How can a small helical protein grip a surface that mixes basic side chains, exposed hydrophobic groups and hydrogen-bonding partners? Each polar group it buries gives up water and needs something in return. That is the problem posed by large ribosomal subunit protein bL25 from aphid secondary symbionts.

The target sequence, possibly one domain of the protein: MITINATVRDVKDQVKGASRRLRAKNKFPAVVYGGTEQAISIVLEQDVITNLESKPGFYGEPLTLMIDDKANNVKVQAVQRHPFKPKFTHIDFMRVYTQ

The starting minibinder, 78 residues long: ERLARELAPYLDDEDARALREVYDRLRRGEPYDDDGADQVLFAVAGLYTRFVVLGEPEKARAARALLDEVAAMMRAMQ

Co-folded model of the target and the binder:
């Protein structure tokens, strides 16, 4: 099972330059939603996700998304890619609940 | 271009100007290279994420549509 480590992004902090800092750190935004829990804004690293994307099961199967040491069972819902560079601009994760 | 004008107030001034420049270059028939692309794309993606988390689905849909529109324009301008 693929595990992704992510950090929470505080959407209340509308500080100028926040998106510039993500670009400088080779990171990109993502969101986790679905179920009854609040949606969570997170940050992912480009190189980490590019490596995991090549592994079987990244798409179409549940993943473990670790946010602040809590495991979230999710699937990749949508991917937004840079139109002319090999990098991500955004990913949507949807929570899945399995028994 | 309507979505860009609607959402520009939620961007800081630098990002809003960079977004407008995409449309200006398209109008002038100019290619769009990478200098401002990341700035615009990540700023609009950030708006999408913010509106999703704040529970504002109409604005989230608009931001997602704008992200898609701008990416398609940039691809076509290569």
């Amino acid at each position: 099972m693929i595990t992704i480590n992510a950090t929470v992004r505080d959407v209340k902090d509308q500080v100028k330059g926040a998106s510039r800092r993500l670009r400088a750190k080779n990171k990109f935004p993502a969101v986790v939603y679905g179920g009854t829990e609040q949606a969570i804004s997170i940050v992912l690293e480009q190189d980490v996700i590019t490596n995991l994307e090549s592994k079987p099961g990244f798409y179409g199967e549940p993943l473990t998304l670790m946010i602040d040491d809590k495991a979230n069972n999710v699937k990749v819902q949508a991917v937004q890619r840079h139109p002319f560079k090999p990098k991500f601009t955004h990913i949507d994760f949807m929570r899945v609940y399995t028994q | 271009e309507r979505l860009a004008r609607e959402l520009a107030p939620y961007l800081d001034d630098e990002d809003a100007r960079a977004l407008r420049e995409v449309y200006d270059r398209l109008r002038r028939g100019e290619p769009y290279d990478d200098d401002g692309a990341d700035q615009v794309l990540f700023a609009v993606a950030g708006l999408y994420t913010r509106f999703v988390v704040l529970g504002e689905p109409e604005k989230a849909r608009a931001a997602r549509a704008l992200l898609d529109e701008v990416a398609a324009m940039m691809r076509a301008m290569q």

Every structure and binding effect described here is computed rather than measured. Each candidate applies its swaps to the running best, initially the starting design. Residues belong to the binder unless marked as the target's.

## Candidate 1

Does D34L/Q39R/V52E outperform the starting design? No, it is predicted to bind far worse.

Q39 rests against target R23, whereas R39 brings a positive charge close to target R20 and R23. V52 has a hydrophobic contact with target V31, which E52 trades for a place near the negative target D92. L34 gains contact with target F84, but the two repulsions plausibly outweigh it.

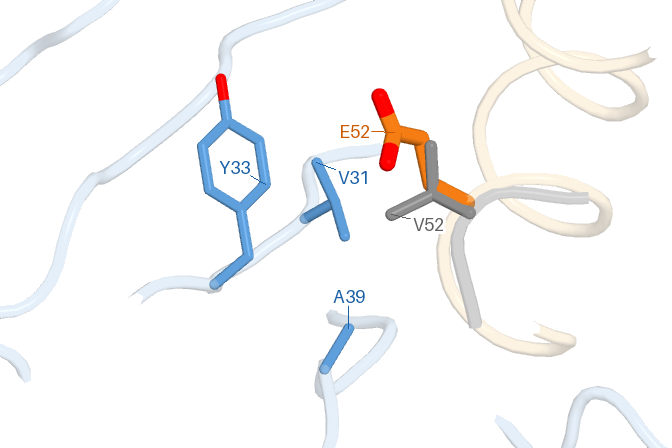
V52E near target V31, Y33 and A39, with the old side chain gray, the new one orange and target residues blue. Here and below, any dashes link polar atoms that lie close in one sampled model; some don't hold up in repeat predictions, and the text doesn't count them.

## Candidate 2

How would binding shift with E14D/D38Y? It is predicted to weaken.

The shorter D14 loses the salt bridge from E14 to target R20. D38 bridges to target K85 and K87 and hydrogen-bonds to target H82; Y38 lies against the same patch without those bonds. Either loss of charge pairing could be responsible.

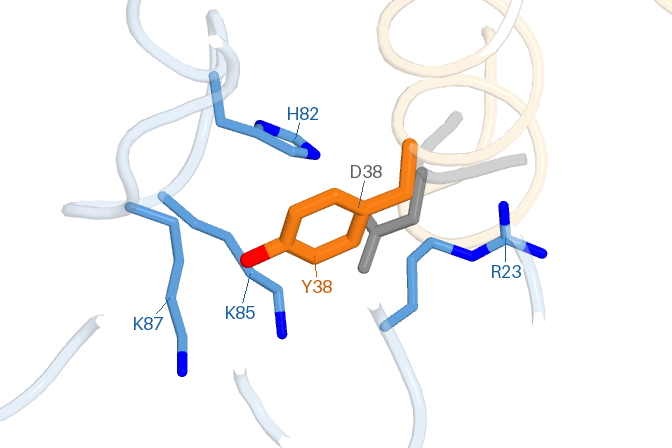
D38Y among target R23, H82, K85 and K87.

## Candidate 3

Does F42Y/G46D/R50Y bind less or more avidly than the running best? More avidly, by prediction, and it becomes the running best.

Y42 keeps the ring contacts with target R23, F28 and T89, and its hydroxyl adds hydrogen bonds to target Q46 and the backbone of target F88. D46 forms a salt bridge with target R9 where glycine offered no lasting contact. Y50 settles against target V11 and Q14, which R50 only grazed. Elsewhere, D12 and D15 gain bridges to target R20. Any of these may contribute.

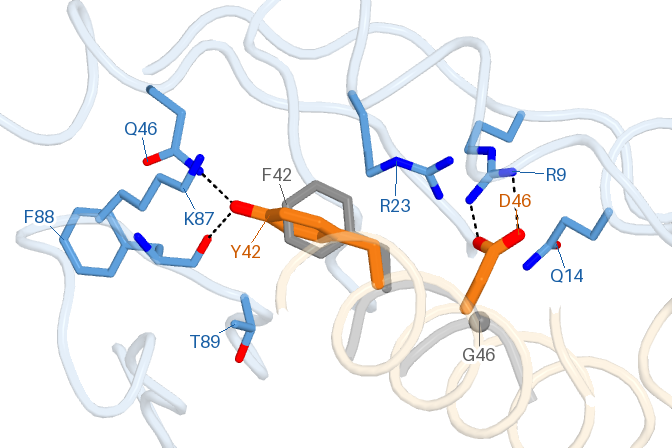
F42Y/G46D with target R9, R23, Q46, F88 and T89.

## Candidate 4

Does D15Q/L41H outperform the running best? No, its predicted binding is weaker.

Neutral Q15 gives up the salt bridge to target R20. L41 spans target H82, P83 and T89, while the more polar H41 retains only the threonine, adding a hydrogen bond to it. That bond seems insufficient to repay the lost packing and charge pair.

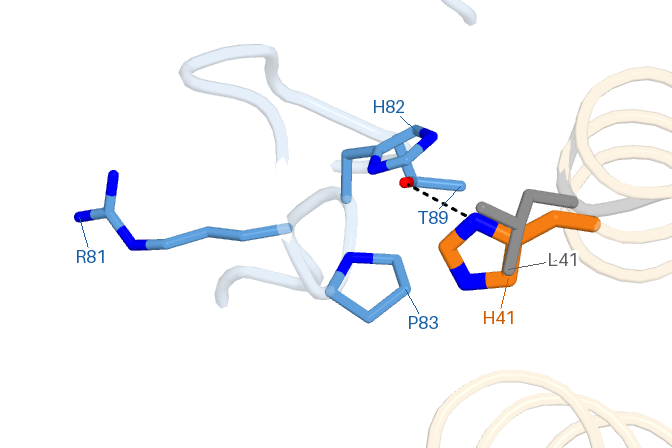
L41H beside target R81, H82, P83 and T89.

## Candidate 5

What would A43L/Y48E/L54Y do to binding? It is expected to weaken sharply.

Y48 lies against target H90 and D92 and hydrogen-bonds to the latter. E48 holds neither, and an acid is a poor partner for aspartate. Positions 43 and 54 only skim the target before and after, so Y48E is the likeliest cause, though it is not tested alone.

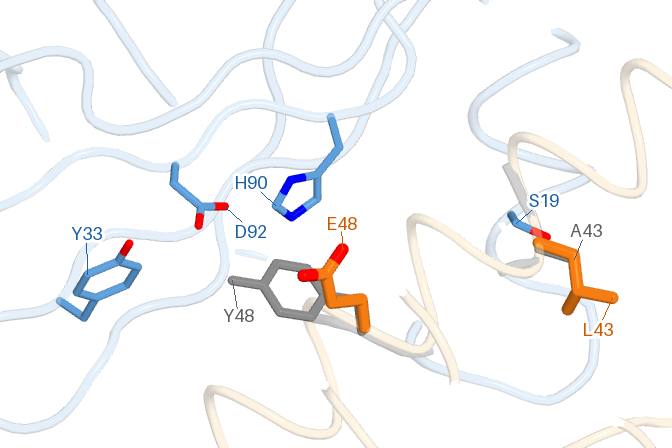
Y48E/A43L with target S19, Y33, H90 and D92.

## Candidate 6

Is A18V/E58R a less or more avid binder than the running best? Far more avid, as modelled, and both swaps carry forward.

Neither position has a lasting target contact before or after. Elsewhere, D12 gains a hydrogen bond to the backbone of target G17 and D35 a salt bridge to target R23, while some packing is lost. An indirect effect on the helices is possible, but the contacts do not explain so large a gain.

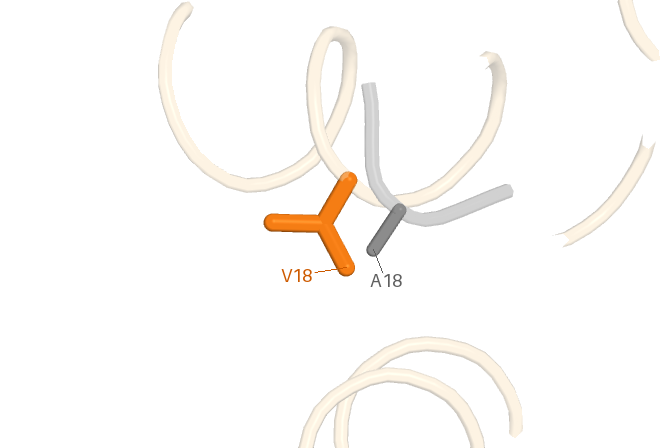
A18V, with no target residue close enough to draw.

## Candidate 7

Does Y42F/T49V/Y50R beat the running best? No, it is predicted to underperform.

Removing two hydroxyls removes the hydrogen bonds from Y42 to target Q46 and F88 and from T49 to target H90. V49 adds contact with target P29 and A30, but R50 loosens the tyrosine's packing, now against target V15. The extra nonpolar contact apparently cannot cover these losses.

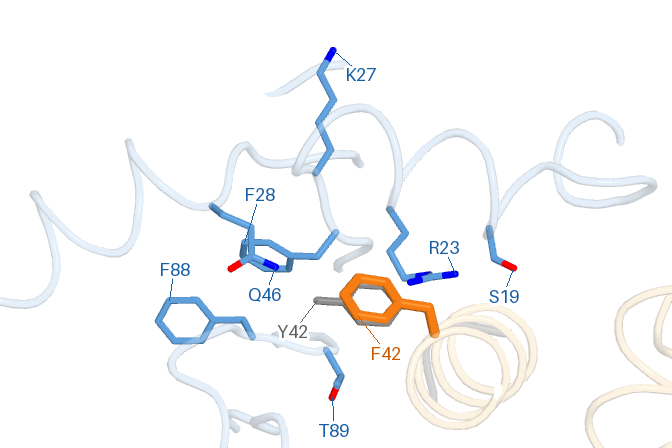
Y42F near target R23, F28, Q46, F88 and T89.

## Candidate 8

How would binding respond to D38E/Y48R/T49V? The prediction is a steep fall.

The longer E38 adds salt bridges to target R23 and K87 but loses the hydrogen bond to target H82. R48 bridges to target D92 but gives up the ring's packing, and V49 loses the bond to target H90. More salt bridges do not ensure a better interface; the fit around target H90 may matter more.

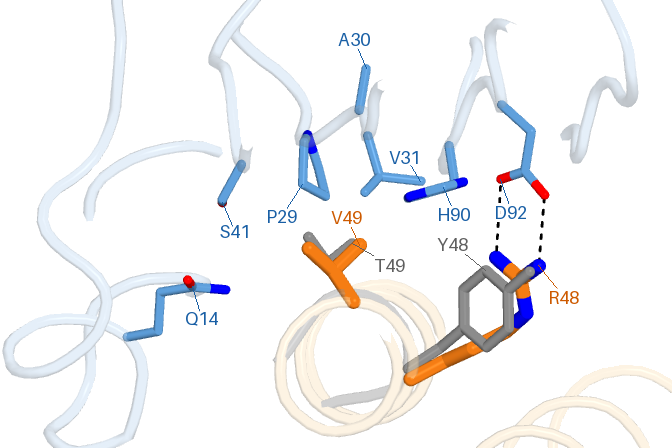
T49V/Y48R with target V31, S41, H90 and D92.

## Candidate 9

Does D34E/Y48R/D68N bind less or more avidly? Much less avidly, by prediction.

E34 loses the bridge from D34 to target K85, and N68 gains a hydrogen bond to target Q80. R48 again exchanges aromatic packing on target H90 and D92 for a salt bridge. Another large loss involving Y48 suggests that the tyrosine offers something charge alone cannot.

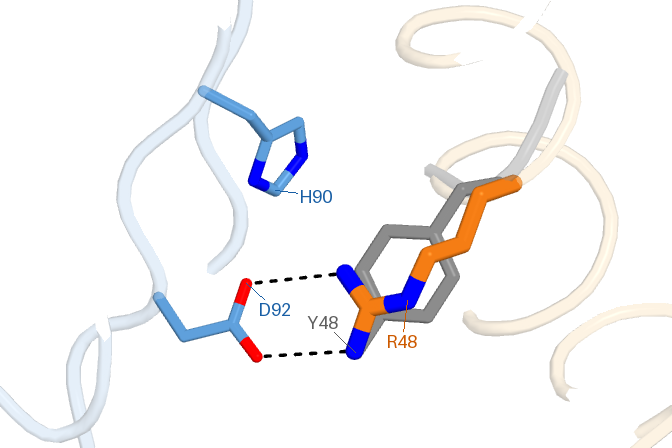
Y48R beside target H90 and D92.

## Candidate 10

Does D38W/Q78W outperform the running best? No, its computed binding is far weaker.

W78 touches target F84 just as Q78 does. W38 sets a bulky neutral ring among target R23, K85 and K87, forfeiting the aspartate's salt bridge and its hydrogen bond to target H82. Y42 also loses its bond to target F88, so the ring may disturb its neighbor too.

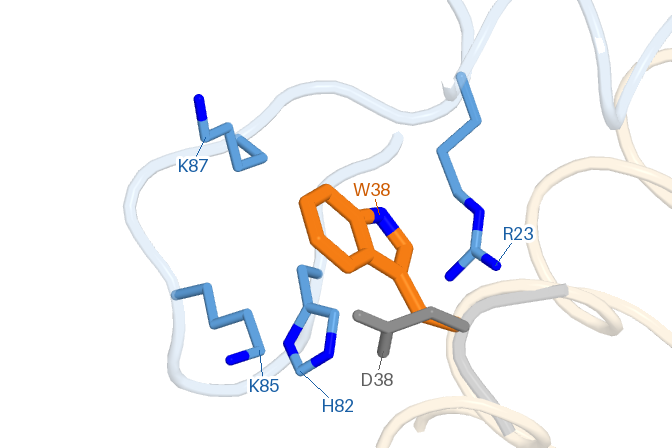
D38W among target R23, H82, K85 and K87.

## Candidate 11

How would binding shift with just T49V/Y50R? It is predicted to weaken.

V49 touches target H90 but cannot hydrogen-bond to it as threonine does, and R50 only brushes target V15, where Y50 packs. This pair is therefore costly even without the Y42F of candidate 7, although the share of each swap is unresolved.

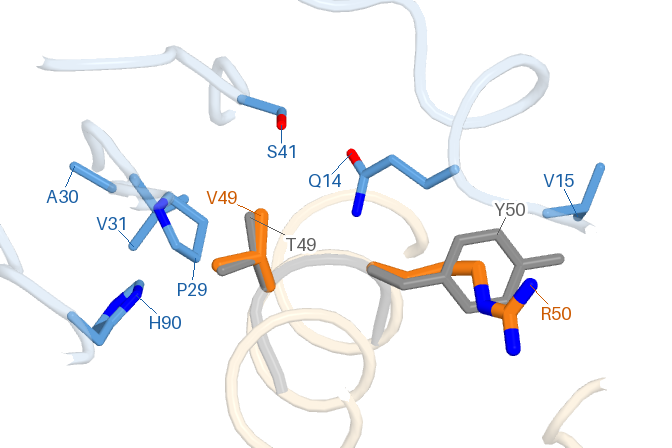
T49V/Y50R with target V15, V31, S41 and H90.

## Candidate 12

Is E14W/Q39W/L41Y less or more avid than the running best? Far less avid, as modelled.

W39 extends its contact from target R20 to target R23, and Y41 adds hydrogen bonds to target T89 and the backbone of target R81. However, W14 abandons the salt bridge to target R20, and D34 and D35 lose their bridges too. Aromatic bulk appears a poor exchange for charge pairing here.

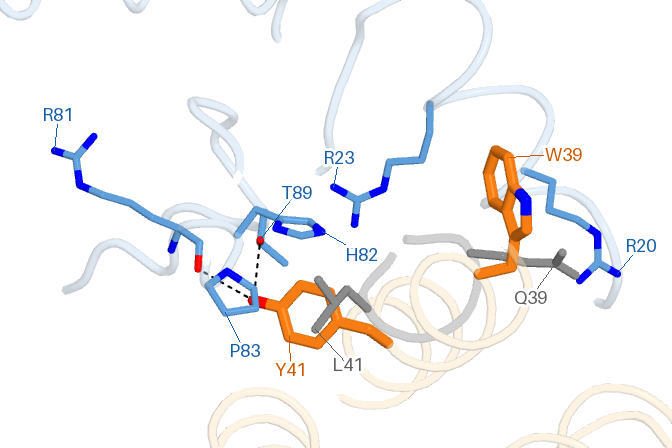
L41Y/Q39W with target R20, R23, R81 and T89.

## Candidate 13

Does L11K/D12P/D68E improve on the running best? No, it is predicted to fall far short.

From its loop, D12 touches target K16, hydrogen-bonds to the backbone of target G17 and bridges to target R20. Uncharged, rigid proline keeps none of this. Positions 11 and 68 have little contact either way, making D12P the leading suspect.

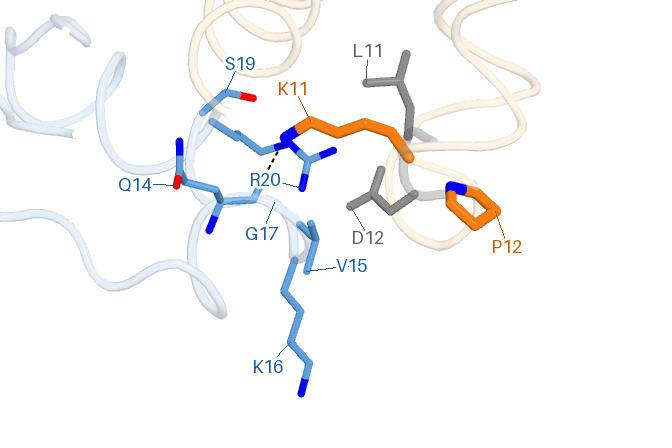
D12P/L11K near target K16, G17, S19 and R20.

## Candidate 14

What would Y32I/A45N/D46Q do to binding? It is expected to weaken greatly.

Q46 reduces the salt bridge with target R9 to a neutral hydrogen bond. N45 gains a bond to target T89, but may crowd the space where alanine fits against target T89 and H90. I32 loses only a glancing contact with target F84, though it could also affect the binder's fold.

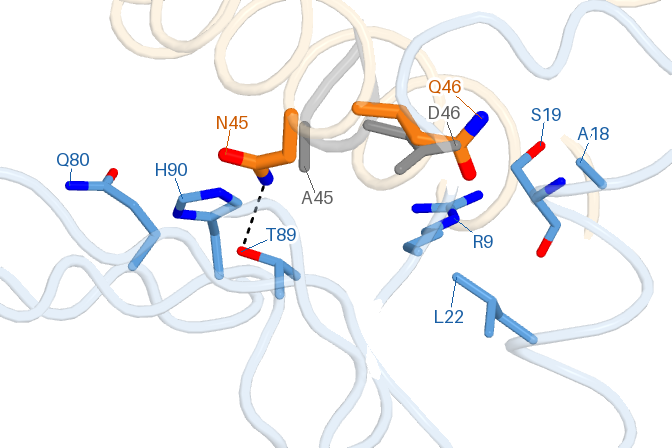
D46Q/A45N with target R9, S19, T89 and H90.

## Candidate 15

Does D34E/T49V/Y50R bind less or more avidly? Less avidly, by prediction.

V49 again lacks the hydrogen bond to target H90, and R50 contacts target V11 in place of target V15. E34 loses the bridge to target K85, yet the setback resembles that of candidate 11, suggesting that D34E costs little.

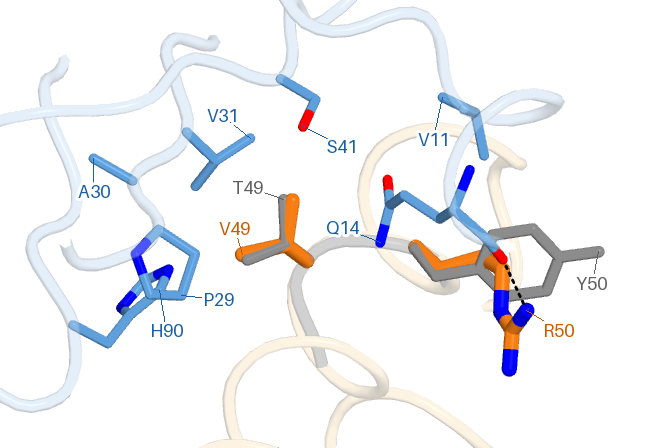
T49V/Y50R near target V11, Q14, V31 and H90.

## Candidate 16

Does Q39D/T49V/R64T outperform the running best? No, its modelled binding is much weaker.

D39 adds a salt bridge to target R23, but V49 drops the bond to target H90, and the short T64 loses the arginine's contact with target Q80. The contacts alone leave the size of the fall unclear.

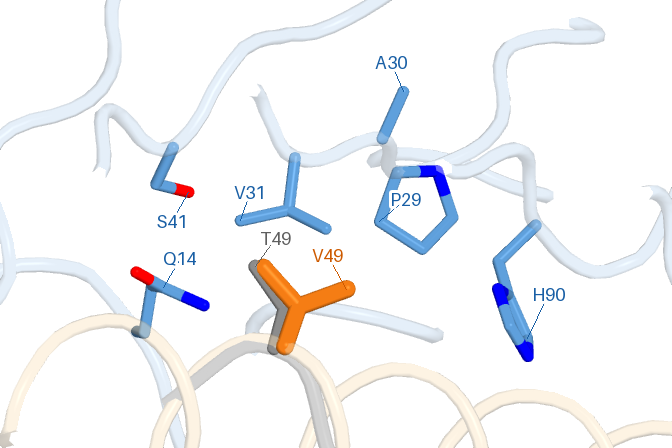
T49V with target A30, V31, S41 and H90.

## Candidate 17

How would binding shift with E1G/D34E/D68R? It is predicted to strengthen, giving a new running best.

The long R68 hydrogen-bonds to target Q80, which D68 hardly reaches, and D46 gains bonds to target Q14. E34 again loses the bridge to target K85, while position 1 stays off the interface. R68 is a plausible contributor, though N68 bonds to the same partner without rescuing candidate 9.

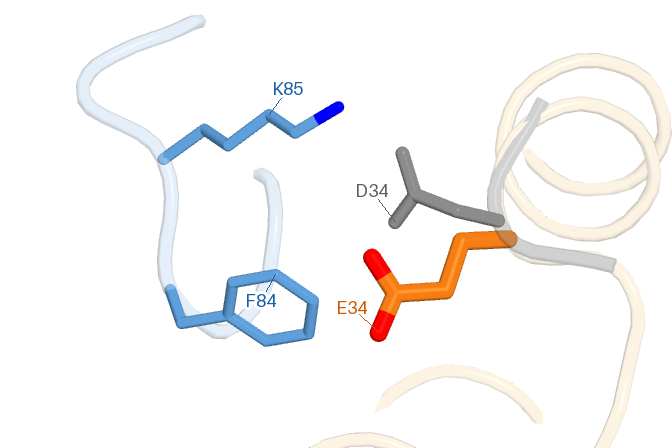
D34E beside target F84 and K85.

## Candidate 18

Is D38E/Y42F/T49R less or more avid than the running best? About equally avid, by prediction, so the swaps are not kept.

E38 trades its hydrogen bond to target H82 for added bridges to target R23 and K87. F42 loses the hydroxyl's bonds. R49 gives up target H90 and approaches the like-charged target R9, but bonds to the backbone of target V11 and D13. Gains and losses may cancel.

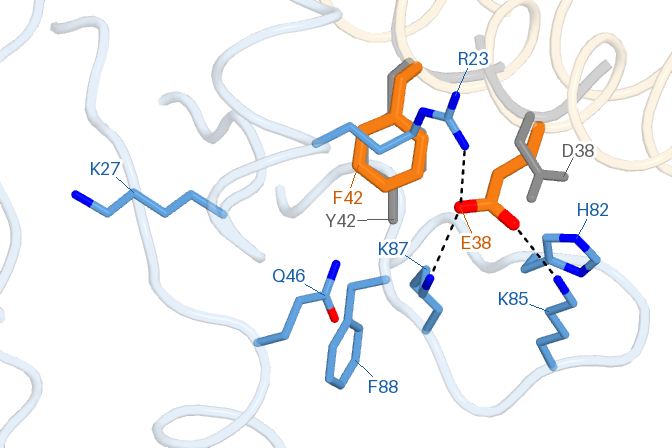
Y42F/D38E with target R23, Q46, H82, K85, K87 and F88.

## What this target wants

The best design overall is candidate 17, predicted to bind far better than the start. It carries F42Y/G46D/R50Y, A18V/E58R and E1G/D34E/D68R.

Its sequence: GRLARELAPYLDDEDARVLREVYDRLRRGEPYDEDGADQVLYAVADLYTYFVVLGEPRKARAARALLREVAAMMRAMQ

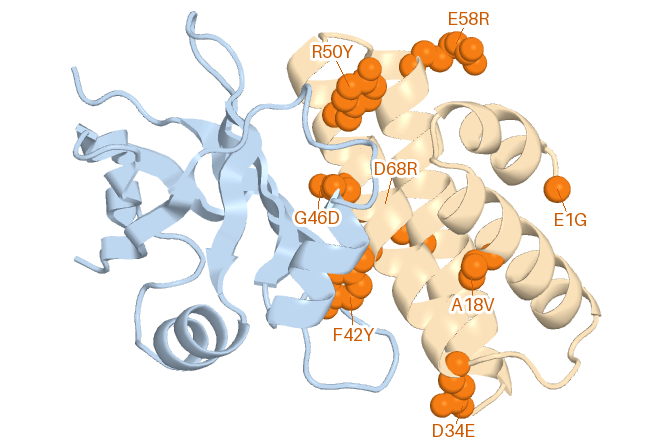
The final complex, with the target pale blue, the binder pale orange and side chains that differ from the start as orange spheres.

The predictions favor acids facing the target's basic residues: D12, E14 and D15 at target R20, D35 at target R23, D38 at target K85, and D46 at target R9. Along the binder's third helix they favor side chains that both pack and hydrogen-bond, especially Y48 at target H90 and D92, along with Y42 and T49, whose loss can apparently be offset. Nonpolar L41, small A45, aromatic Y50 and hydrophobic V52 complete that face, while long R68 reaches target Q80. V18 and R58 are favored as a pair despite lying off the interface.

The predictions disfavor aromatics at position 38, charged residues at 48, valine at 49, proline at 12, and like charges introduced at 39 and 52. Because the swaps come in groups, each of these single-position preferences remains an inference.